Reading the interface between an antibody Fv and a C-type cytochrome

The target is a C-type cytochrome from Pseudomonadota: MKTLHLLAVCAALVLPASDARGEDAAAGEARYAETCINCHGKAGKGMASFPSIVGRDADYIADRLMQYRAREMVGPNSAIMMSWAEKLSDEEIANLAAYISATFQ

The starting Fv and first reference, numbered sequentially along each chain, is: VH: QVQLVQSGAEVKKPGASVKVSCKASGYTFTDYFINWVRQATGQGLEWMGWIFLLSGTTGYAQKFQGRVTMTRNTSISTAYMELSSLRSEDTAVYYCARALDVFHLFTLDYWGQGTTVTVSS VL: QSVLTQPPSVSAAPGQKVTISCSGSSSNIGEFYVSWYQQLPGTAPKLLIYDDNKRPSGIPDRFSGSKSGTSATLGITGLQTGDEADYYCGTPDLSVDFGLVFGGGTKLTVL

A model of the two together, with the target as the first chain:
């Protein structure tokens, strides 16, 4: 007289590797408030010269910031963004990408 | 010491153009935006546009789109604003103003002394 | 049409406190930081406050800024006769392409 406990076989599901960059969204929020709001706005909607960043995933944002830091022309206002991005660290890019992608859906 | 020195007063007839200069000193010219703002006598401030001095990229207020041109000559640290097809309502003092930094495009920390433009028939 | 509404004038005696309001909308003050400018008679504007509540170097702490929702407020304490000027709020606006908008200005009289 013993209750048989069937242990569920924990299949080790190998989840797809996340392409997420950086994980400190609070640091990203602080950096965004310091340097991005004056052109892209509190909600990331932008203006005509400063495009919306709403609905972009973290990899898109990080890759675009890296392109600007590498001085790649990707649009009509690339020169402004290149001057801003040139001093960003990899950590700052990752933090911004985490904040922007999570917040501006 | 940051200083913006503008060109002298102008009197124009309707339909003419005016070009106002703004010579900067005391800082690295190309690191900044310049905004142009005008003020009619006894009235408030009206924003006209900005120029990023490194690239020459501009953004104009819709009211002035098609009539305003903002340029610069980096070798002499001078920004320019040209307004065409002048009307009497364009009579104002025209200011150049430096943005605080590249993160504060619309925060105007140093202003030129102003240039009076009078449009009269 | 003014997008940002300021009272046309305010007055107070030397040593008193005054506040100047700037009323906007979700497309401007609700979205972007606010700056304040002082314009003494016959002179160019001067930056007093930026990023809602920050003072540039050289601006005394009796000048303060704050924001609540879509309204911003400039506070001036210890009023001096030299504070008699026009005061403007300014901020970007989503509905004005490339757009910085200013309030209509408030004339401060120190009696």
């Amino acid at each position: 007289m013993k209750t048989l406990h069937l242990l569920a076989v924990c299949a080790a599901l190998v989840l797809p590797a996340s392409d997420a960059r950086g994980e400190d969204a609070a640091a990203g929020e602080a950096r965004y408030a310091e340097t991005c709001i004056n052109c892209h706005g509190k909600a990331g909607k932008g203006m005509a010269s400063f495009p919306s960043i709403v609905g972009r995933d973290a990899d898109y944002i990080a890759d675009r910031l890296m392109q600007y830091r590498a001085r790649e022309m990707v649009g009509p206002n690339s020169a402004i963004m290149m001057s801003w991005a040139e001093k960003l660290s990899d950590e700052e890019i990752a933090n911004l990408a985490a904040y922007i992608s999570a917040t501006f859906q | 010491q940051v200083q913006l020195v503008q060109s002298g007063a102008e009197v124009k007839k309707p339909g003419a153009s005016v070009k106002v200069s703004c010579k900067a000193s005391g800082y690295t010219f190309t690191d900044y935006f310049i905004n142009w703002v005008r003020q009619a006598t006894g009235q408030g401030l009206e924003w006209m546009g900005w120029i990023f001095l490194l690239s020459g990229t501009t953004g104009y207020a819709q009211k002035f789109q098609g009539r305003v041109t903002m340029t610069r000559n980096t070798s002499i640290s001078t920004a320019y604003m040209e307004l065409s097809s002048l009307r009497s309502e364009d009579t104002a003092v025209y200011y150049c103003a430096r943005a605080l930094d590249v993160f504060h495009l619309f925060t105007l920390d140093y202003w030129g002394q102003g240039t009076t433009v009078t449009v009269s028939s | 049409q003014s997008v940002l509404t300021q009272p046309p004038s305010v007055s107070a005696a030397p040593g008193q406190k005054v506040t100047i309001s700037c009323s906007g909308s979700s497309s401007n003050i609700g979205e972007f930081y606010v700056s304040w400018y002082q314009q003494l008679p016959g002179t160019a504007p001067k930056l007093l406050i930026y990023d809602d509540n920050k003072r540039p170097s050289g601006i005394p702490d009796r000048f303060s800024g704050s924001k609540s929702g879509t309204s911003a407020t400039l506070g001036i304490t210890g009023l001096q006769t030299g504070d008699e000027a026009d005061y403007y709020c300014g901020t970007p606006d989503l509905s004005v392409d490339f757009g910085l908008v200013f309030g209509g200005g408030t004339k401060l009289t120190v009696l």

Every structure and effect described here is computed by a predictive model rather than measured.

Is light-chain Glu31Arg expected to enhance or reduce affinity? Prediction: reduce it. In CDR-L1, Glu31 lies against target Gly41 and Ala43, pairs backbone to backbone with target Lys42, and hydrogen-bonds to the Ala43 backbone. With arginine, no reliable binding pose emerges. A longer, positive side chain probably suits this lysine-bearing loop poorly. Glutamate stays.

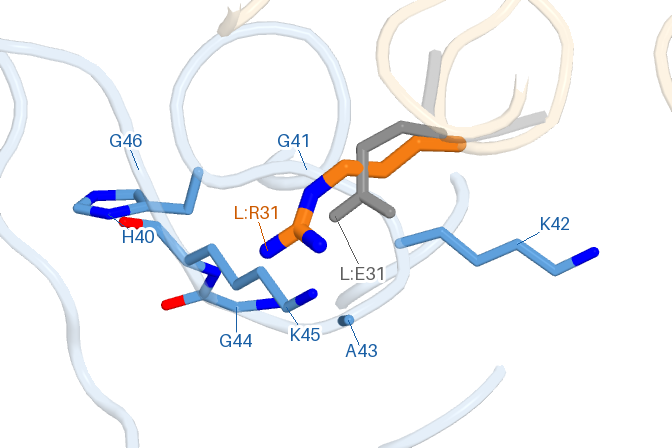
Light-chain Glu31Arg is laid onto the earlier pose beside target His40 to Gly46, with the old side chain gray, the new one orange and target residues blue. Only one of the repeated predictions is pictured each time, with dashes for its possible hydrogen bonds; some don't hold up in repeat predictions, and the text doesn't count them.

Would the light-chain Tyr33His design bind better or worse than the reference? Prediction: worse. This CDR-L1 tyrosine rests on target Ala33 and Ile37 and hydrogen-bonds to the Ala33 backbone. The histidine design cannot be placed with confidence, perhaps because the shorter ring cannot supply both the packing and the bond.

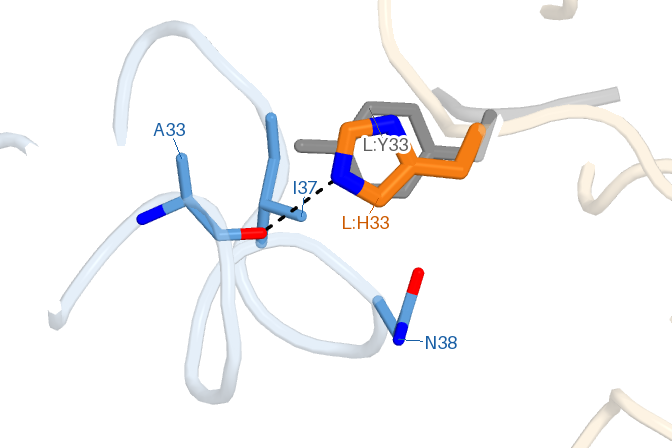
Light-chain Tyr33His is shown with target Ala33, Ile37 and Asn38.

Do heavy-chain Ser55Gly and Thr57Asn leave binding unchanged? Prediction: yes, essentially. In CDR-H2, position 55 only grazes target Ala79 as either residue. Thr57 skims target Pro76, Asn77 and Ile80, whereas asparagine hydrogen-bonds to Asn77 and the Pro76 backbone. Bonds at the rim may merely replace bonds to water. The reference stands.

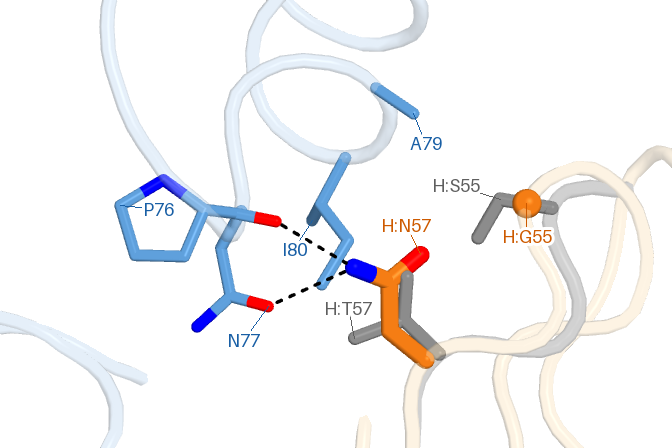
Heavy-chain Ser55Gly and Thr57Asn are shown with target Pro76, Asn77, Ala79 and Ile80.

At a best estimate, does light-chain Leu94Trp strengthen, weaken or preserve binding? Prediction: it preserves it. The CDR-L3 leucine leans on target Lys45, while tryptophan leans on target Met47. One packing contact appears to replace another of similar worth, and the substitution is not kept.

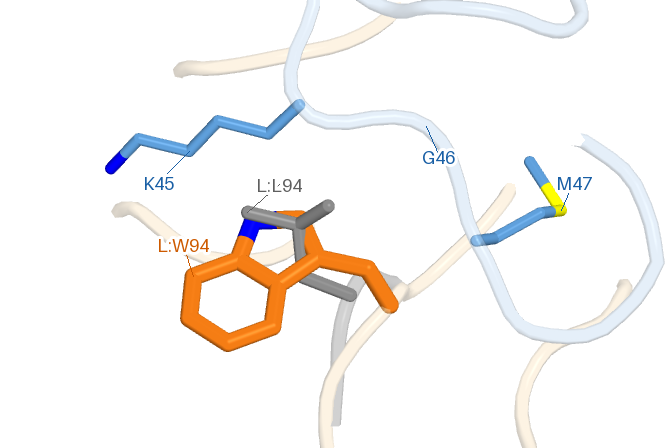
Light-chain Leu94Trp is shown with target Lys45, Gly46 and Met47.

In what direction, if any, would light-chain Tyr33Ile move binding? Prediction: downward. No dependable pose remains to inspect. Isoleucine is hydrophobic, but it lacks the ring and hydroxyl that tyrosine presents to target Ala33 and Ile37, so hydrophobicity alone seems insufficient here.

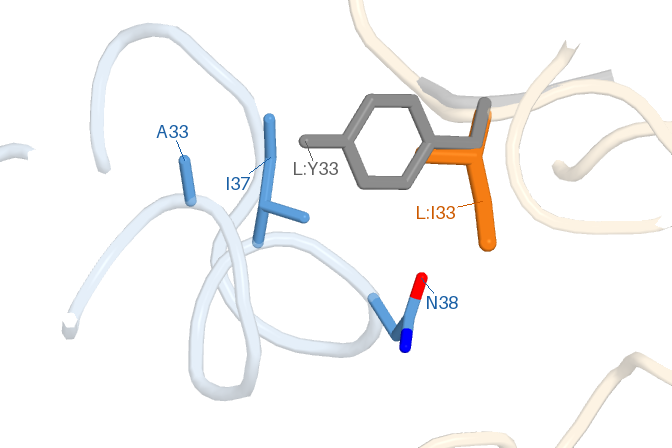
Light-chain Tyr33Ile is shown with target Ala33, Ile37 and Asn38.

Are light-chain Phe32Arg and Tyr33Pro expected to enhance or reduce affinity? Prediction: reduce it. Phe32 covers target Gly41 and Met47, next to the tyrosine's contacts with target Ala33 and Ile37. With both rings gone, the pose is uncertain. Lost packing, added charge or a proline-distorted CDR-L1 could each contribute, and the starting design remains the reference.

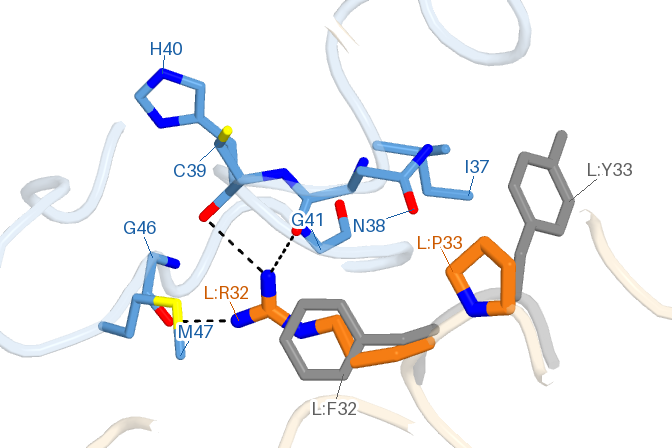
Light-chain Phe32Arg and Tyr33Pro are shown with target Ile37 to Gly41, Gly46 and Met47.

Would a design with heavy-chain Phe103Pro and light-chain Leu94Asn bind better or worse than the reference? Prediction: better. In CDR-H3, proline keeps phenylalanine's packing against target Thr35 and Trp84 but gives up a backbone hydrogen bond to target Asn38. Light-chain position 94 leaves target Lys45, touches Met47 and hydrogen-bonds to the Gly46 backbone.

Elsewhere, light-chain Phe32 and Tyr33 now meet target Asn38 and light-chain Asp51 hydrogen-bonds to it, while light-chain Pro92 loses target Met47. Proline may stiffen its loop, and asparagine's amide suits exposed backbone, but neither can be credited alone. Both enter the new reference.

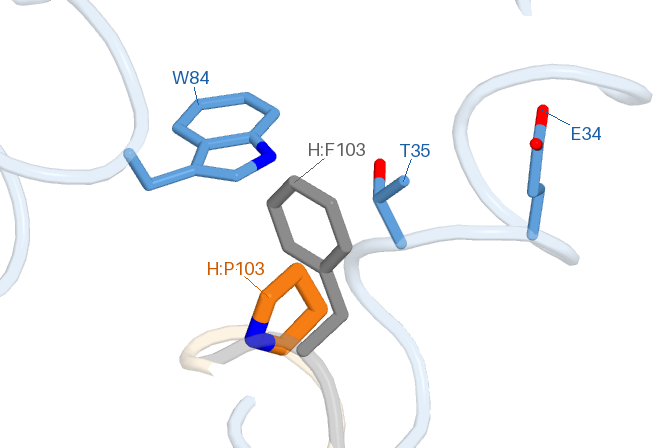
Heavy-chain Phe103Pro is shown with target Glu34, Thr35 and Trp84.

Do heavy-chain Thr57His and light-chain Asp93Met leave binding unchanged? Prediction: yes, about the same. Histidine turns a faint contact with target Pro76 and Asn77 into a hydrogen bond to the Pro76 backbone. Position 93 in CDR-L3 only brushes target Met47 either way. Again a bond at the rim seems to add little, and neither substitution is kept.

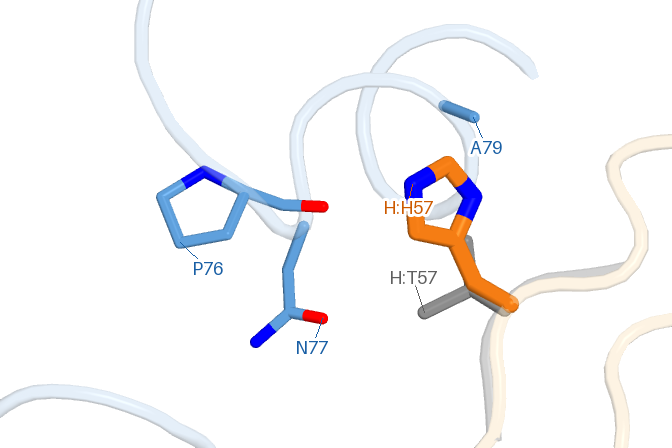
Heavy-chain Thr57His is shown with target Pro76, Asn77 and Ala79.

Is heavy-chain Leu105Pro likely to strengthen, weaken or preserve binding? Prediction: strengthen it. Both residues sit against target Cys39 and Phe50, so the new contacts arise elsewhere: heavy-chain Val102 reaches target Trp84, and light-chain Pro92 regains target Met47. The compact ring plausibly holds CDR-H3 in a shape that seats its neighbours more closely. This design becomes the reference.

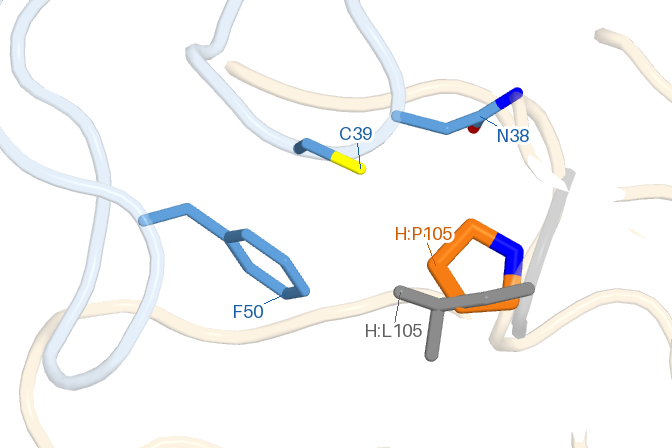
Heavy-chain Leu105Pro is shown with target Asn38, Cys39 and Phe50.

Which way, if any, would heavy-chain Phe33Thr with light-chain Tyr33Ile move binding? Prediction: sharply downward. The pair removes the CDR-H1 ring from target Ile80 and the CDR-L1 ring from target Ala33, Ile37 and Asn38, leaving no trustworthy pose. Tyr33Ile is unfavourable alone in the starting design, so it probably contributes; the share due to Phe33Thr is unknown.

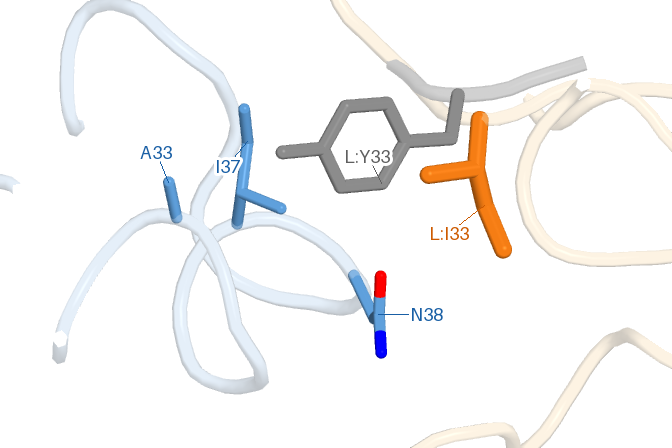
Light-chain Tyr33Ile is shown with target Ala33, Ile37 and Asn38.

Should light-chain Pro92Gln and Phe98Glu enhance or reduce affinity? Prediction: enhance it. In CDR-L3, glutamine retains proline's contact with target Met47 and adds a hydrogen bond to the target Asn38 backbone. Glutamate retains phenylalanine's contact with target Ala48, bonds to its backbone and also reaches Met47. Light-chain Tyr33 loses its contact with Asn38. Both new side chains can pack with their stems and bond with their tips, which may explain the joint gain. Both are carried into the reference.

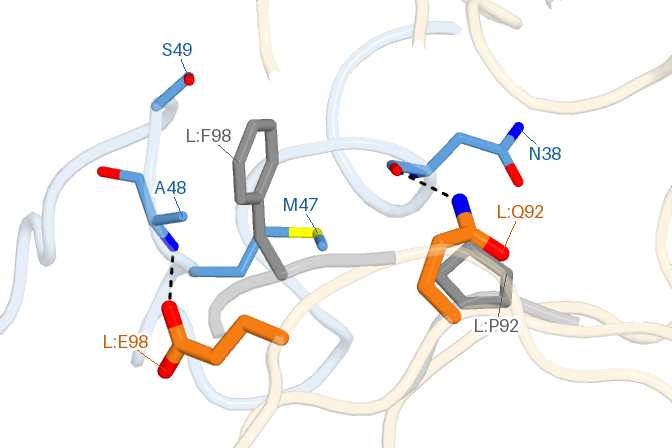
Light-chain Pro92Gln and Phe98Glu are shown with target Asn38, Met47, Ala48 and Ser49.

Would the heavy-chain Pro105His design bind better or worse than the reference? Prediction: far worse. Histidine still touches target Cys39 and Phe50, but heavy-chain Phe106 loses Phe50, and light-chain Asp51 loses its bond to target Asn38. A larger, polar residue without proline's backbone restraint probably unsettles the surrounding fit. Proline stays.

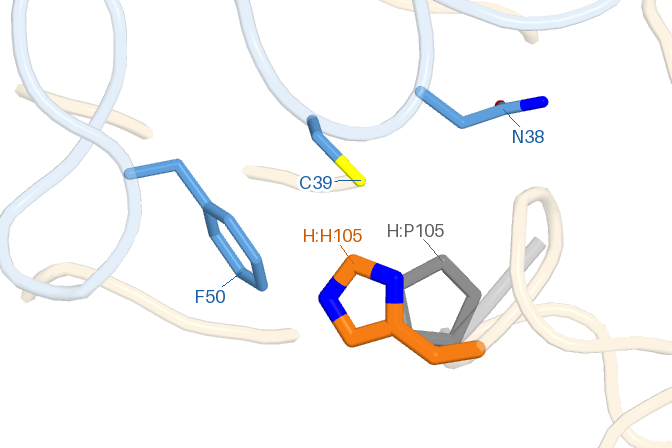
Heavy-chain Pro105His is shown with target Asn38, Cys39 and Phe50.

Do heavy-chain Thr57Ile and light-chain Asp93Glu leave binding unchanged? Prediction: yes, effectively. Isoleucine settles against target Asn77, where threonine only skims the surface, and position 93 remains on the fringe of target Met47. Both positions look tolerant, and the reference is retained.

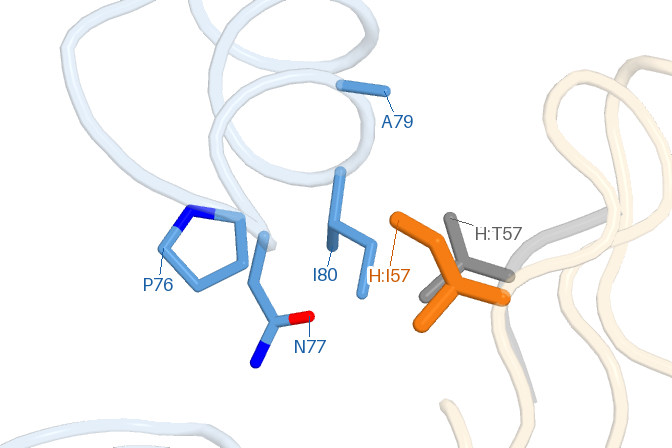
Heavy-chain Thr57Ile is shown with target Pro76, Asn77, Ala79 and Ile80.

At a best estimate, do heavy-chain Val102Leu and Pro103Gln strengthen, weaken or preserve binding? Prediction: they weaken it. Position 102 shifts from target Trp84 to Ser83. Gln103 keeps target Thr35 and Trp84 and restores the backbone bond to target Asn38. That bond apparently cannot offset reduced packing on the tryptophan, a looser CDR-H3, or both.

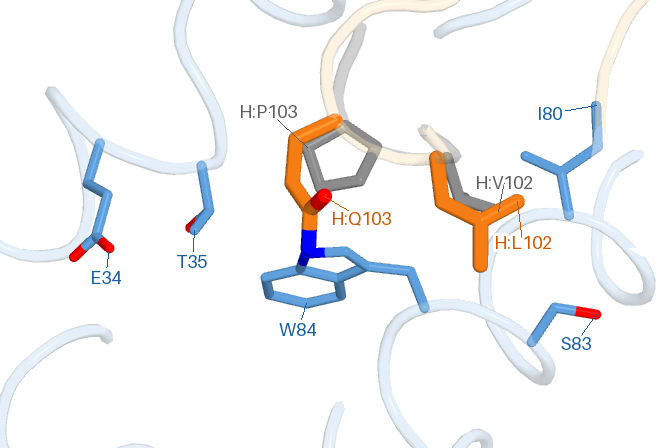
Heavy-chain Val102Leu and Pro103Gln are shown with target Thr35, Ser83 and Trp84.

In what direction, if any, would light-chain Glu31Thr and Gly99Ile move binding? Prediction: downward. Threonine keeps target Gly41 and the backbone pairing with Lys42, but loses both the packing and the bond at Ala43. Isoleucine presses on target Met47 and Ala48, where glycine scarcely reaches Met47.

Meanwhile, light-chain Glu98 loses Met47 and its bond to Ala48, and light-chain Phe32 loses target Asn38, although heavy-chain Pro103 gains a backbone bond there. Threonine may be too short, or isoleucine may crowd its CDR-L3 neighbour. Neither is kept.

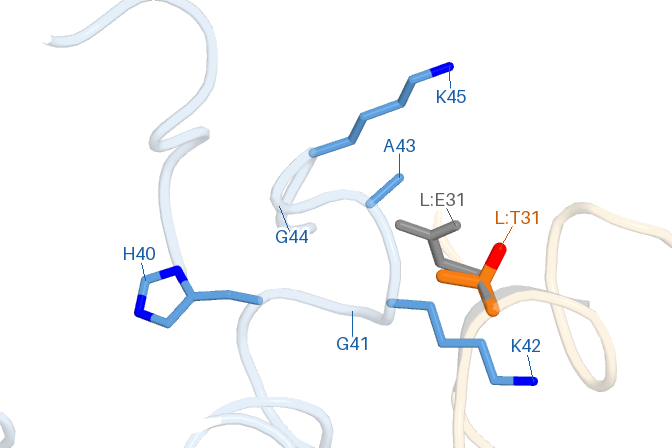
Light-chain Glu31Thr is shown with target His40 to Lys45.

Are heavy-chain Pro105Leu and light-chain Glu98Leu expected to enhance or reduce affinity? Prediction: reduce it greatly. Leu105 holds target Phe50 but loses Cys39, while Leu98 makes no lasting contact in place of glutamate's hold on target Met47 and Ala48. Heavy-chain Val102 also leaves target Trp84, and heavy-chain His104 loses its bond to target Asn38. Reversing the favourable proline substitution probably explains part of the drop, and leucine has no polar tip to replace glutamate's.

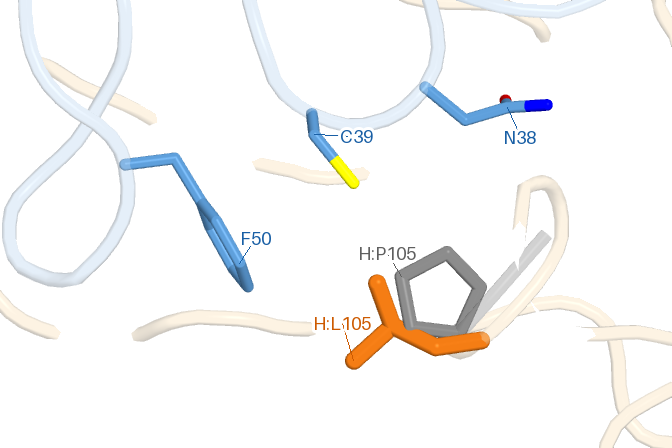
Heavy-chain Pro105Leu is shown with target Asn38, Cys39 and Phe50.

Would a design with heavy-chain Phe52Arg and light-chain Asp51Glu bind better or worse than the reference? Prediction: much worse. In CDR-H2, arginine trades packing on target Ile80 and Ser83 for a hydrogen bond to Ser83. In CDR-L2, the longer acid loses the bond to target Asn38 and only grazes Glu34.

Heavy-chain Phe33 also leaves Ile80 and light-chain Tyr33 stops packing against target Ala33, although heavy-chain Thr57 gains Ile80 and the heavy-chain Pro103 backbone bonds to Asn38. Charge beside a hydrophobic patch and a misplaced carboxylate are both plausible causes.

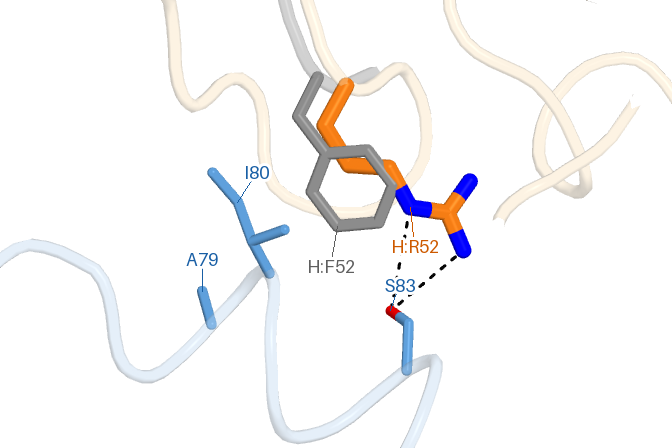
Heavy-chain Phe52Arg is shown with target Ala79, Ile80 and Ser83.

Do heavy-chain Trp50Ile and light-chain Glu98Tyr leave binding unchanged? Prediction: no, it falls steeply. The CDR-H2 tryptophan spans target Ser49, Phe50 and Ile80, whereas isoleucine finds no consistent contact. Tyrosine lies against target Ala48 and Ser49 and bonds to Ser49, but gives up Met47 and the Ala48 backbone bond. Heavy-chain Pro103 gains a backbone bond to target Asn38. Losing the broad indole may well be costly, though the two effects cannot be separated.

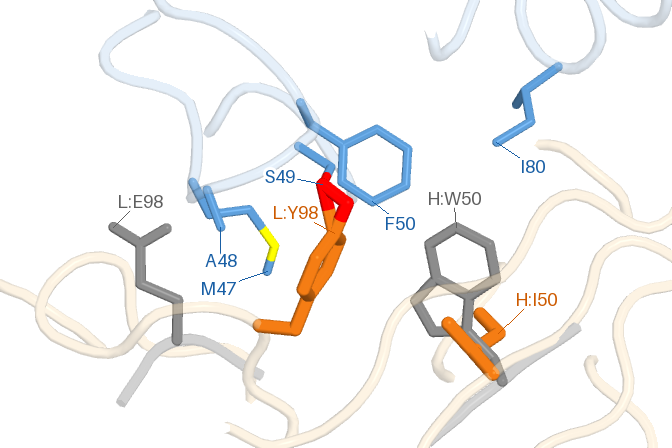
Heavy-chain Trp50Ile and light-chain Glu98Tyr are shown with target Met47 to Phe50 and Ile80.

The best design overall carries heavy-chain Phe103Pro and Leu105Pro with light-chain Pro92Gln, Leu94Asn and Phe98Glu. It has a confidently modelled interface and is predicted to bind far better than the start: VH: QVQLVQSGAEVKKPGASVKVSCKASGYTFTDYFINWVRQATGQGLEWMGWIFLLSGTTGYAQKFQGRVTMTRNTSISTAYMELSSLRSEDTAVYYCARALDVPHPFTLDYWGQGTTVTVSS VL: QSVLTQPPSVSAAPGQKVTISCSGSSSNIGEFYVSWYQQLPGTAPKLLIYDDNKRPSGIPDRFSGSKSGTSATLGITGLQTGDEADYYCGTQDNSVDEGLVFGGGTKLTVL

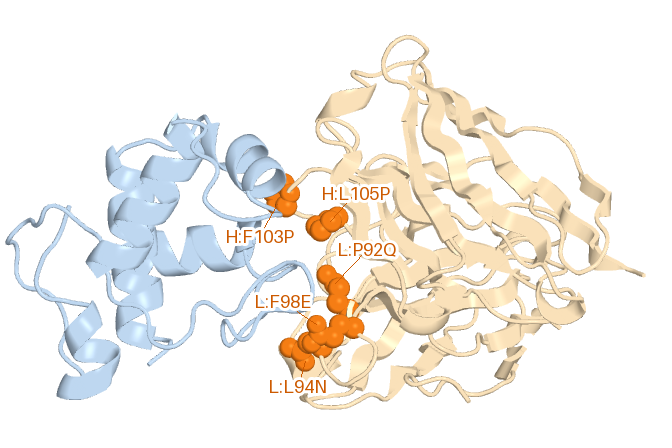
The whole final complex is shown with the target pale blue, the binder pale orange and side chains that differ from the start as orange spheres.

For this target, the predictions favour aromatic cover over the hydrophobic patches. Heavy-chain Phe33, Trp50 and Phe52 surround target Ile80, heavy-chain Phe106 and light-chain Phe32 meet target Met47, and light-chain Tyr33 serves target Ala33 and Ile37. Of these, only the tyrosine is tested alone. In CDR-H3 they favour compact residues: Pro105 against target Cys39 and Phe50 and, on evidence from paired substitutions, Val102 and Pro103 against target Trp84.

Along the target loop from Asn38 to Ala48, they favour polar side chains of suitable reach. Light-chain Glu31, Gln92, Asn94 and Glu98 bond to its backbone, while light-chain Asp51 and heavy-chain His104 bond to Asn38. They disfavour arginine at light-chain 31, histidine or leucine at heavy-chain 105, and designs that strip the rings from CDR-L1 or from around target Ile80. Extra contacts at heavy-chain 57 and changes at light-chain 93 bring no predicted gain, so a new hydrogen bond is best judged by where it sits and what its neighbours lose.